# Reading a nanobody's interface with a rhodanese domain

The target is a rhodanese domain-containing protein from Sphingobacteriales: MKTIVVDVRTTDEFNLDGHAEGSVNYPLDKIENYIDSLRQFDKVILVCRSGNRANIARSILLQAGISNIENQGAWQNVSMN

The binder starts as this nanobody, numbered sequentially rather than by an antibody scheme: QVQLVETGGGLVQPGGSLRLSCTASGFTVRTSLMNWVRQAPGKGLEWLSSIYGRRNVKLYADSVKGRFTISRDNAKNTLYLQMNSLQPDDTAVYFCAKEVWTSGSPPKYYWGQGTQVTVSS

A model of the two together, with the target as the first chain:
């Protein structure tokens, strides 16, 4: 089972404020560039600062046909289980 | 300089309709996550709707789904909220808002001055 944790914050936030270990940074304004890559995963976990950007990203990915998505809100709270 | 100006509020009878406008300057509405929020008397802020991106993603709170429609005119850099079937509980000051994302800072928002909507017979 392949799970990816996607942090949709800006690159500056990801690099300067810290991020969850093992997460990748696909900022909200560029998330559509990664849709084909994200299809390869069984589960996509979305995080951001508080959850608002992750909700938008979830809607974008759902419209693109990616179904197993979980919005876990703030990046500090992410759980791989 | 980022500015947001809300207009279109007023007094309306129950069941009526209003269209709010939010004119933005200093940034581009098309590329921003834009929101409508409201504050009823004696209440906290309530998020109503968001719009984002070239896929035109729109989100609504359950309390307004089916009655309110968010839209934008990118050529005029303007955000809209069409409000139908208004009820007294919709009485509030309505704001458009842009969330600002920066490292090392708490979340910040740019707000307009708000526009008053009053639903009363």
């Amino acid at each position: 089972m392949k799970t990816i944790v996607v942090d949709v914050r800006t690159t500056d936030e990801f690099n300067l404020d810290g991020h969850a270990e093992g997460s990748v940074n696909y900022p909200l304004d560029k998330i559509e560039n990664y849709i084909d890559s994200l299809r390869q995963f069984d589960k996509v976990i979305l995080v951001c600062r508080s959850g608002n950007r992750a909700n938008i990203a979830r809607s974008i990915l759902l419209q693109a046909g990616i179904s197993n998505i979980e919005n876990q809100g703030a990046w500090q709270n992410v759980s791989m289980n | 300089q980022v500015q947001l100006v809300e207009t279109g509020g007023g007094l309306v009878q129950p069941g009526g309709s209003l269209r709010l406008s939010c004119t933005a300057s200093g940034f581009t509405v098309r590329t921003s996550l834009m929101n409508w929020v409201r504050q009823a008397p004696g209440k906290g802020l309530e998020w109503l709707s968001s719009i984002y991106g070239r896929r035109n993603v729109k989100l609504y709170a359950d309390s307004v789904k089916g009655r309110f429609t968010i839209s934008r005119d990118n050529a005029k850099n303007t955000l809209y909220l069409q409000m139908n079937s208004l009820q007294p509980d919709d009485t509030a000051v309505y704001f458009c808002a842009k969330e600002v994302w920066t490292s090392g800072s708490p979340p910040k928002y740019y707000w307009g001055q708000g526009t008053q909507v009053t639903v009363s017979s």

The site combines a hydrophobic patch (target Leu28, Ile56 and Ile60) with charged residues, including Asp17, Glu32, Arg49 and Arg53. The nanobody meets it with loops CDR1, CDR2 and CDR3. All structures and binding effects here come from computation, not experiment. Each mutant is made from, and judged against, the incumbent, our best design so far.

## CDR2 and the middle of CDR3

What happens if we change leucine 59 to tryptophan in CDR2 and glycine 104 to histidine in CDR3? The pair is predicted to diminish binding. Leu59 rests on target Asn55 and Ile56, and the Gly104 backbone hydrogen-bonds to target Asp17. The mutant has no reliable pose; added bulk at either position may be responsible.

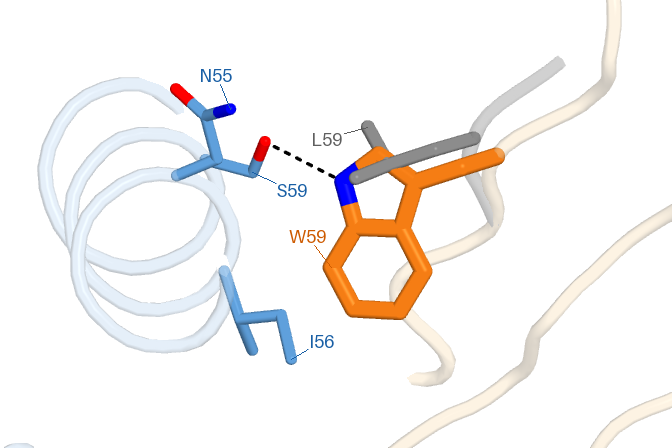
Leucine 59 (gray) to tryptophan (orange), beside target Asn55, Ile56 and Ser59 (blue). Only one of the repeated predictions is pictured each time, with dashes for its possible hydrogen bonds; the text counts only contacts that most of the models share.

What about tyrosine 52 to leucine, in CDR2? This is predicted to diminish binding sharply. Tyr52 covers target Leu28, Ile56 and Ile60, and the mutant cannot be placed with confidence. Hydrophobicity alone seems not to replace the broad ring.

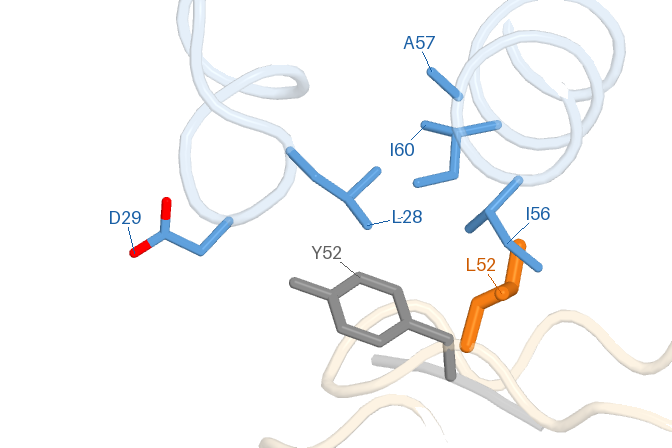
Tyrosine 52 to leucine, overlaid on the earlier pose near target Leu28, Ile56 and Ile60.

How do arginine 54 to lysine in CDR2 and serine 103 to threonine in CDR3 fare? They are predicted to boost binding greatly, and both enter the incumbent. Position 54 gives up its salt bridge to target Glu32 and holds no stable contact. Where Ser103 meets only target Leu16, Thr103 also reaches Asp12, Glu13 and Asp17. Binder Leu33 gains target Asn52 and Arg53, binder Asn35 hydrogen-bonds to that Asn52, and binder Tyr52 leaves target Ile60. Threonine's extra methyl may improve the fit, but we cannot divide the credit.

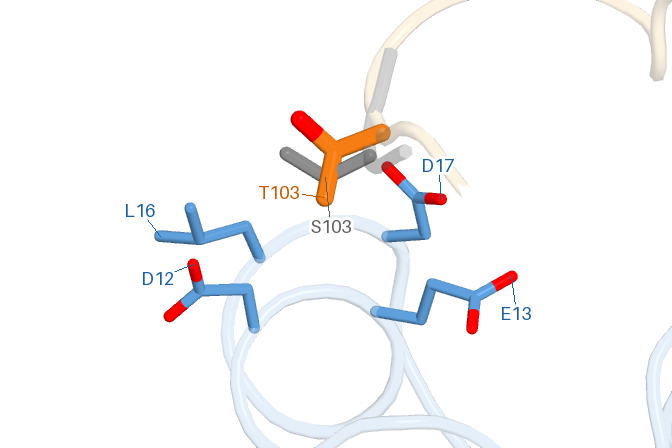
Serine 103 to threonine, with target Asp12, Glu13, Leu16 and Asp17.

## Around the target's arginines

What follows from leucine 33 to tryptophan in CDR1 with proline 107 to glutamine in CDR3? Binding is predicted to diminish steeply. Leu33 nestles against target Asn52, Arg53 and Ile56, and Pro107 against target Arg49. No dependable pose emerges, perhaps because tryptophan crowds its site or the loop misses proline's stiffness.

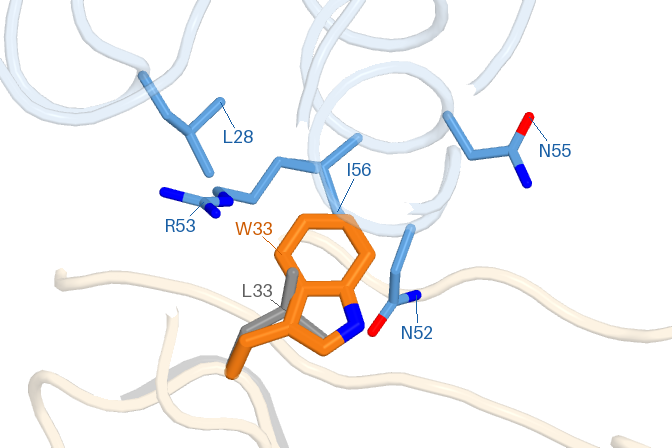
Leucine 33 to tryptophan, overlaid on the earlier pose near target Asn52, Arg53 and Ile56.

And threonine 102 to lysine, in CDR3? Predicted binding is essentially unchanged, so the incumbent stays. The Thr102 backbone hydrogen-bonds to target Arg49, whereas lysine only grazes that residue and target Asp17. The contacts do not explain this tolerance.

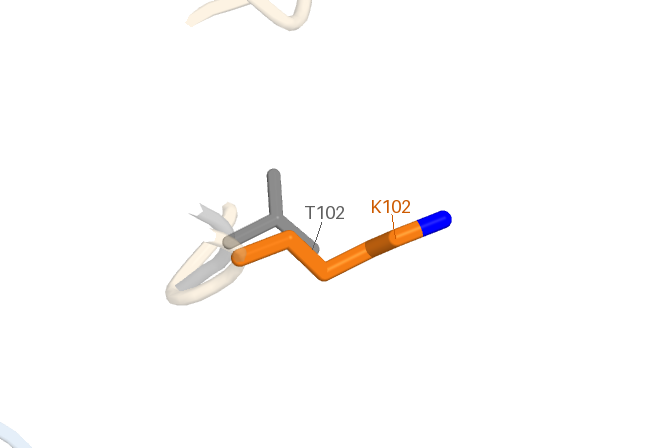
Threonine 102 to lysine, with no target residue near enough to draw.

What would you expect from tyrosine 52 to phenylalanine with glutamate 99 to tyrosine, in CDR3? The combination is predicted to diminish binding greatly. Tyr52 lies on target Leu28 and Ile56, and Glu99 hydrogen-bonds to target Ser50. The mutant's placement is uncertain; either the missing hydroxyl or a ring replacing an acid could matter.

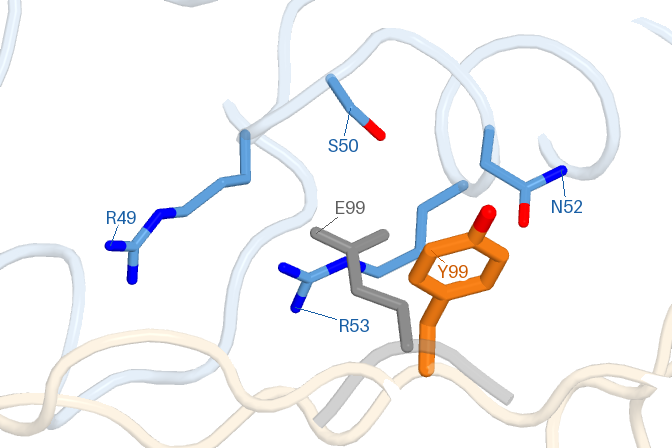
Glutamate 99 to tyrosine, overlaid on the earlier pose near target Arg49, Ser50 and Arg53.

How does tryptophan 101 to tyrosine, in CDR3, compare? It is predicted to diminish binding severely. Trp101 touches target Thr10 and Arg53. Tyrosine keeps only Arg53, and binder Glu99 loses its bond to target Ser50. The larger ring may help position the loop.

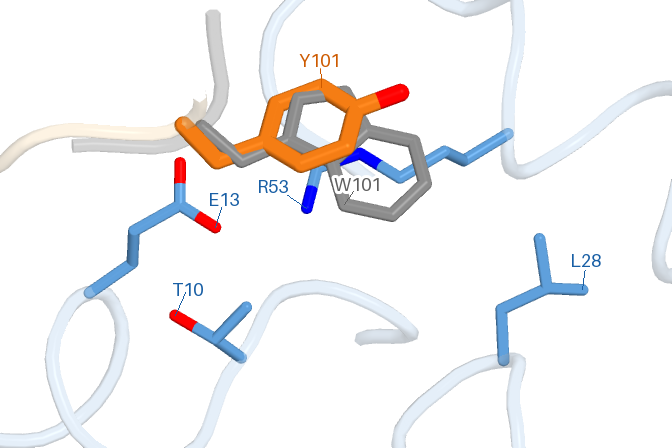
Tryptophan 101 to tyrosine, with target Thr10, Glu13, Leu28 and Arg53.

## Along the target's helices

What does threonine 103 to glutamine do? The change is predicted to diminish binding sharply. Threonine fits against target Asp12, Glu13, Leu16 and Asp17, while glutamine yields no trustworthy pose. This spot probably suits a short side chain.

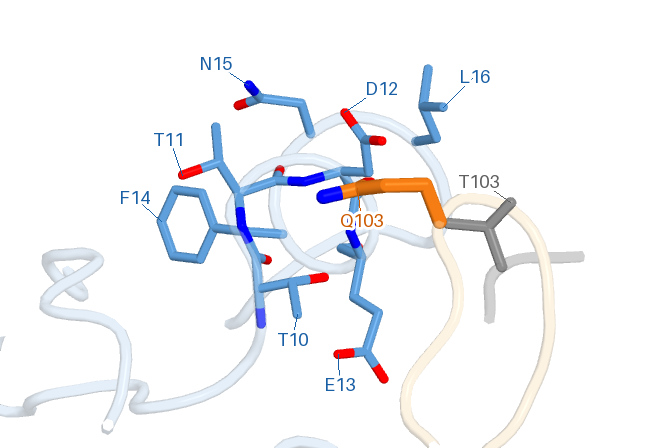
Threonine 103 to glutamine, overlaid on the earlier pose near target Asp12, Glu13 and Leu16.

Suppose we change leucine 59 to phenylalanine and, in CDR3, serine 105 to tyrosine? Together they are predicted to diminish binding greatly. Phe59 adds target Ser59 to Asn55 and Ile56, and Tyr105 leans on target Arg49, which serine only brushes. But binder Leu33 loses target Arg53, and binder Asn35 and Glu99 lose their hydrogen bonds to target Asn52 and Ser50. Local gains apparently come at the expense of the wider fit.

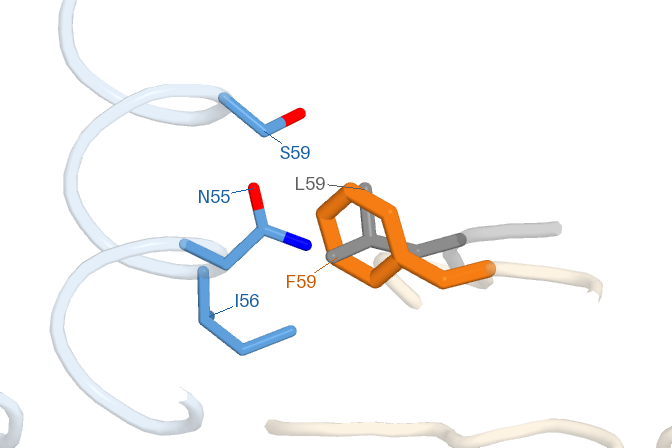
Leucine 59 to phenylalanine, with target Asn55, Ile56 and Ser59.

What of leucine 33 to alanine with asparagine 35 to threonine, both in CDR1? Binding is predicted to diminish steeply, and no convincing pose remains. Leu33 contacts target Asn52, Arg53 and Ile56, and Asn35 hydrogen-bonds to that Asn52. The shorter replacements may not reach.

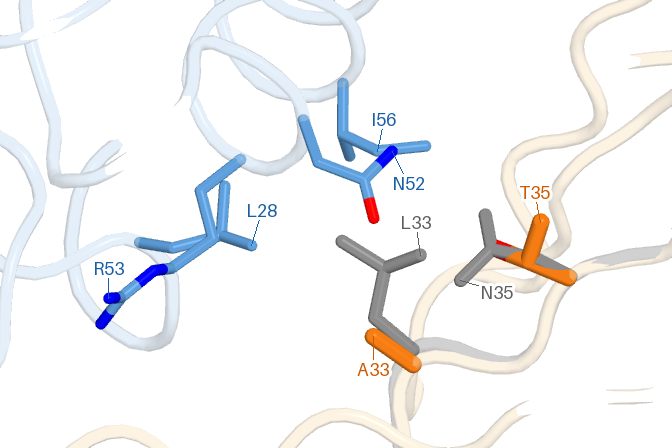
Leucine 33 to alanine and asparagine 35 to threonine, overlaid on the earlier pose near target Asn52, Arg53 and Ile56.

## CDR3 and CDR1

Where does proline 107 to aspartate take us? It is predicted to boost binding and joins the incumbent. Proline's packing against target Arg49 gives way to a hydrogen bond from the Asp107 backbone. Binder Val100 also bonds to Arg49 through its backbone, and binder Glu99 gains contact with Arg49 and a bond to the target's Ser50 backbone, although binder Trp101 leaves target Thr10. A more flexible, more acidic loop may settle better around the arginine.

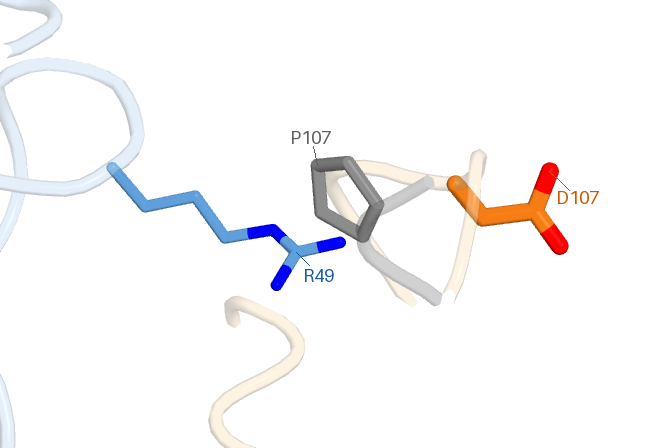
Proline 107 to aspartate, with target Arg49.

What about leucine 33 to isoleucine? This change is predicted to boost binding, and we carry it forward. Ile33 keeps target Asn52, Arg53 and Ile56 and adds Leu28. Binder Lys108 gains target Ser50, while binder Val100 loses its backbone bond. Branching nearer the backbone seems to suit the hydrophobic patch.

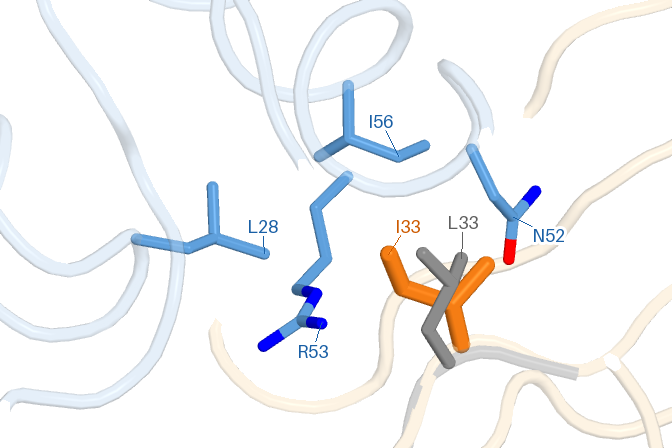
Leucine 33 to isoleucine, with target Leu28, Asn52, Arg53 and Ile56.

How does threonine 102 to tyrosine fare? It is predicted to diminish binding greatly. The backbone bond to target Arg49 survives, and only binder Lys108's contact with target Ser50 disappears. That hardly explains so large an effect.

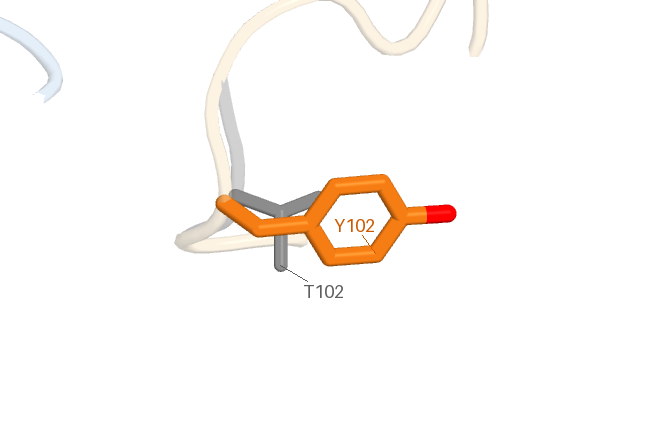
Threonine 102 to tyrosine, with no target residue within drawing range.

What if we combine isoleucine 33 to leucine with tryptophan 101 to tyrosine? These are predicted to diminish binding sharply. Position 33 loses target Leu28 and Asn52, while position 101 keeps target Arg53. Binder Asp107 gains a salt bridge to target Arg49, but binder Glu99 lets go of target Arg49 and Ser50. The earlier single changes suggest that both contribute.

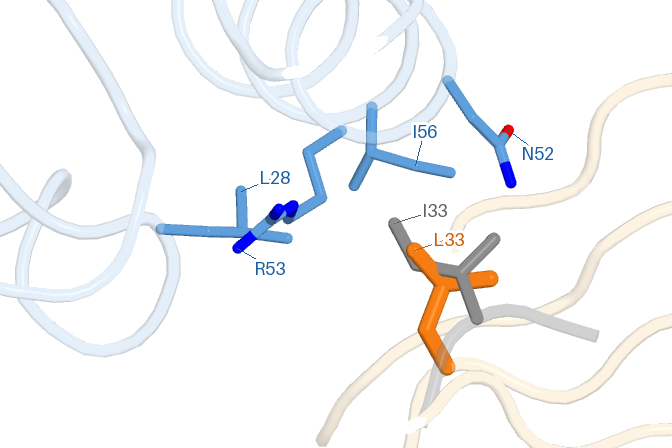
Isoleucine 33 to leucine, with target Leu28, Asn52, Arg53 and Ile56.

## The hydrophobic patch and its polar neighbors

What does valine 57 to tyrosine do in CDR2? It is predicted to diminish binding. Valine skims target Ile56, Ser59 and Ile60; tyrosine presses on target Ile60 and Gln63 and hydrogen-bonds to Glu32. Binder Leu59 gains target Ser59 and binder Val100 regains its bond, but binder Arg55 stops packing against Glu32. Disturbing that arginine may outweigh the gains.

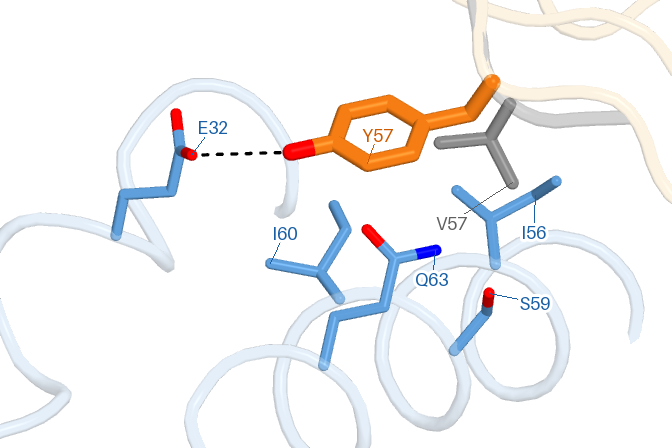
Valine 57 to tyrosine, with target Glu32, Ile60 and Gln63.

And valine 57 to serine? Binding is predicted to diminish severely. Valine's contact with the patch is light, yet serine leaves no reliable pose. Since tyrosine costs less, some nonpolar bulk seems to matter here.

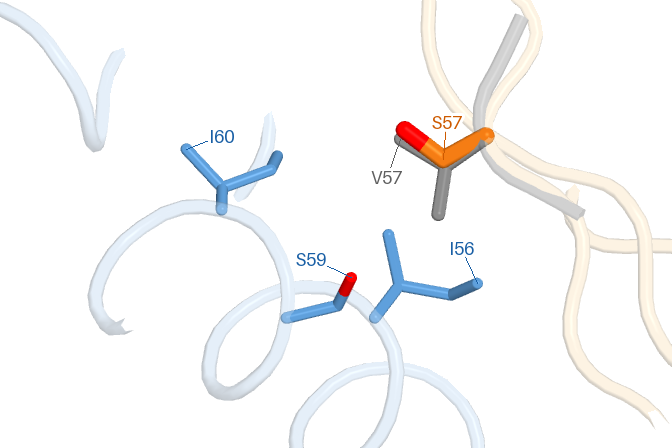
Valine 57 to serine, overlaid on the earlier pose near target Ile56, Ser59 and Ile60.

What comes of tyrosine 52 to alanine with proline 106 to tyrosine, in CDR3? The pair is predicted to diminish binding greatly, and the pose becomes uncertain. Tyr52 spans target Leu28, Ile56 and Ile60, whereas Pro106 scarcely meets target Arg49. Losing the ring is a plausible cause, given the leucine mutant at 52, but the proline may matter too.

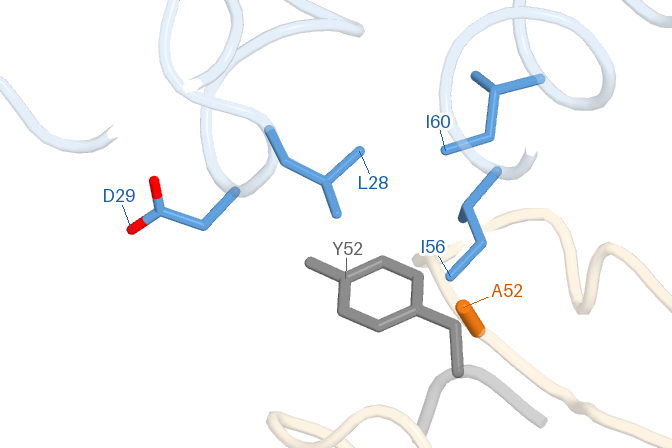
Tyrosine 52 to alanine, with target Leu28, Asp29, Ile56 and Ile60.

How about isoleucine 33 to threonine with arginine 55 to lysine, in CDR2? They are predicted to diminish binding steeply. Ile33 sits among target Leu28, Asn52, Arg53 and Ile56, and Arg55 forms a salt bridge with target Glu32. With no credible pose, we can only suspect the added polarity at 33, the shorter reach at 55, or both.

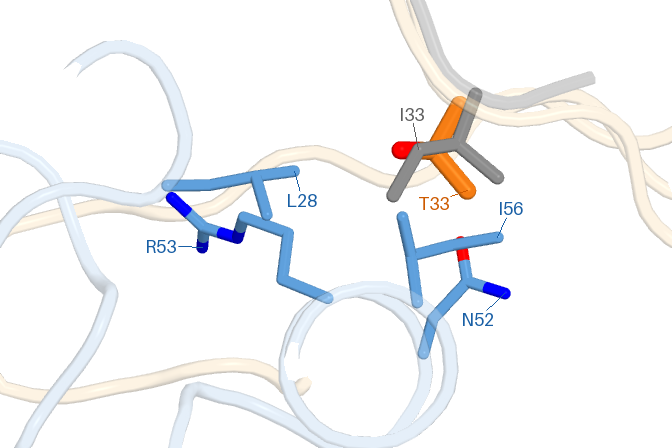
Isoleucine 33 to threonine, overlaid on the earlier pose near target Leu28, Asn52, Arg53 and Ile56.

What would you expect from glutamate 99 to asparagine? It is predicted to diminish binding sharply. Glu99 touches target Arg49 and Asn52, hydrogen-bonds to Ser50 and forms a salt bridge with Arg53. Asparagine merely brushes Asn52. Binder Asp107 gains a bond to Ser50, but binder Ile33 loses Asn52 and Arg53, and binder Asn35 loses its bond. Both length and charge probably count.

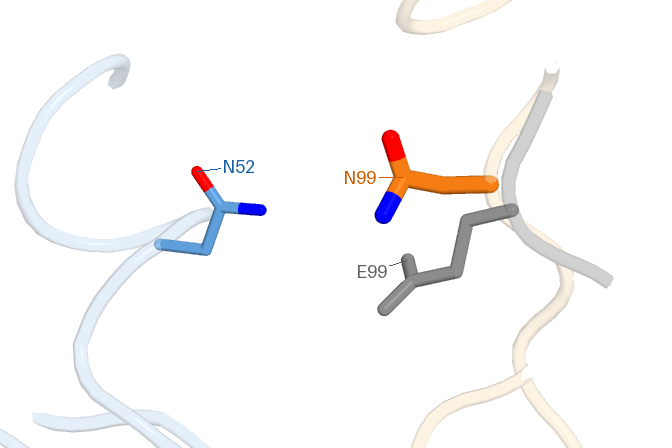
Glutamate 99 to asparagine near target Asn52, with the earlier binder overlaid on the new pose.

## What this target wants

The best design carries arginine 54 to lysine, serine 103 to threonine, proline 107 to aspartate and leucine 33 to isoleucine. Together they are predicted to boost binding greatly over the start, with a confidently modelled interface.

Its sequence is: QVQLVETGGGLVQPGGSLRLSCTASGFTVRTSIMNWVRQAPGKGLEWLSSIYGKRNVKLYADSVKGRFTISRDNAKNTLYLQMNSLQPDDTAVYFCAKEVWTTGSPDKYYWGQGTQVTVSS

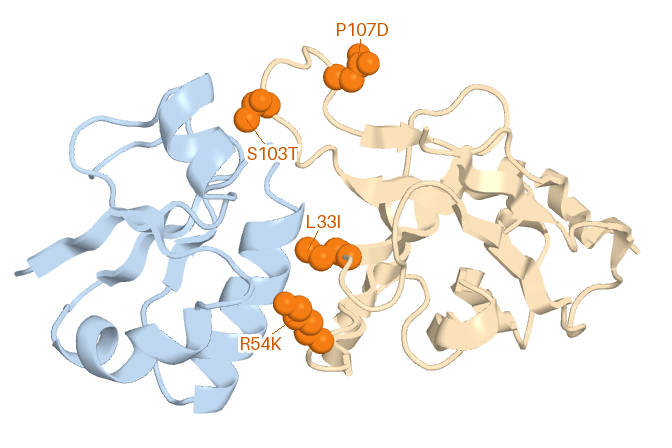
The final complex, with the target pale blue, the binder pale orange and changed side chains as orange spheres.

The predictions favor a close nonpolar fit over target Leu28, Ile56 and Ile60, supplied by the binder's branched Ile33, aromatic Tyr52 and modestly sized Val57. Around target Arg49, Ser50 and Arg53, they favor the binder's long acidic Glu99, broad Trp101 and Asp107, with the CDR3 backbone bonding to Arg49. Compact Thr103 appears to suit the helix bearing target Leu16, though its benefit is seen only alongside Lys54, which ends up against target Asp29. Binder Asn35, Arg55 and Leu59 also hold contacts, but none is tested alone.

The predictions discourage shrinking binder positions 52, 99 or 101, lengthening 103, placing serine at 57, or placing tyrosine at 57 or 102. A larger side chain can add contacts of its own while costing others, so judge each change across the whole interface.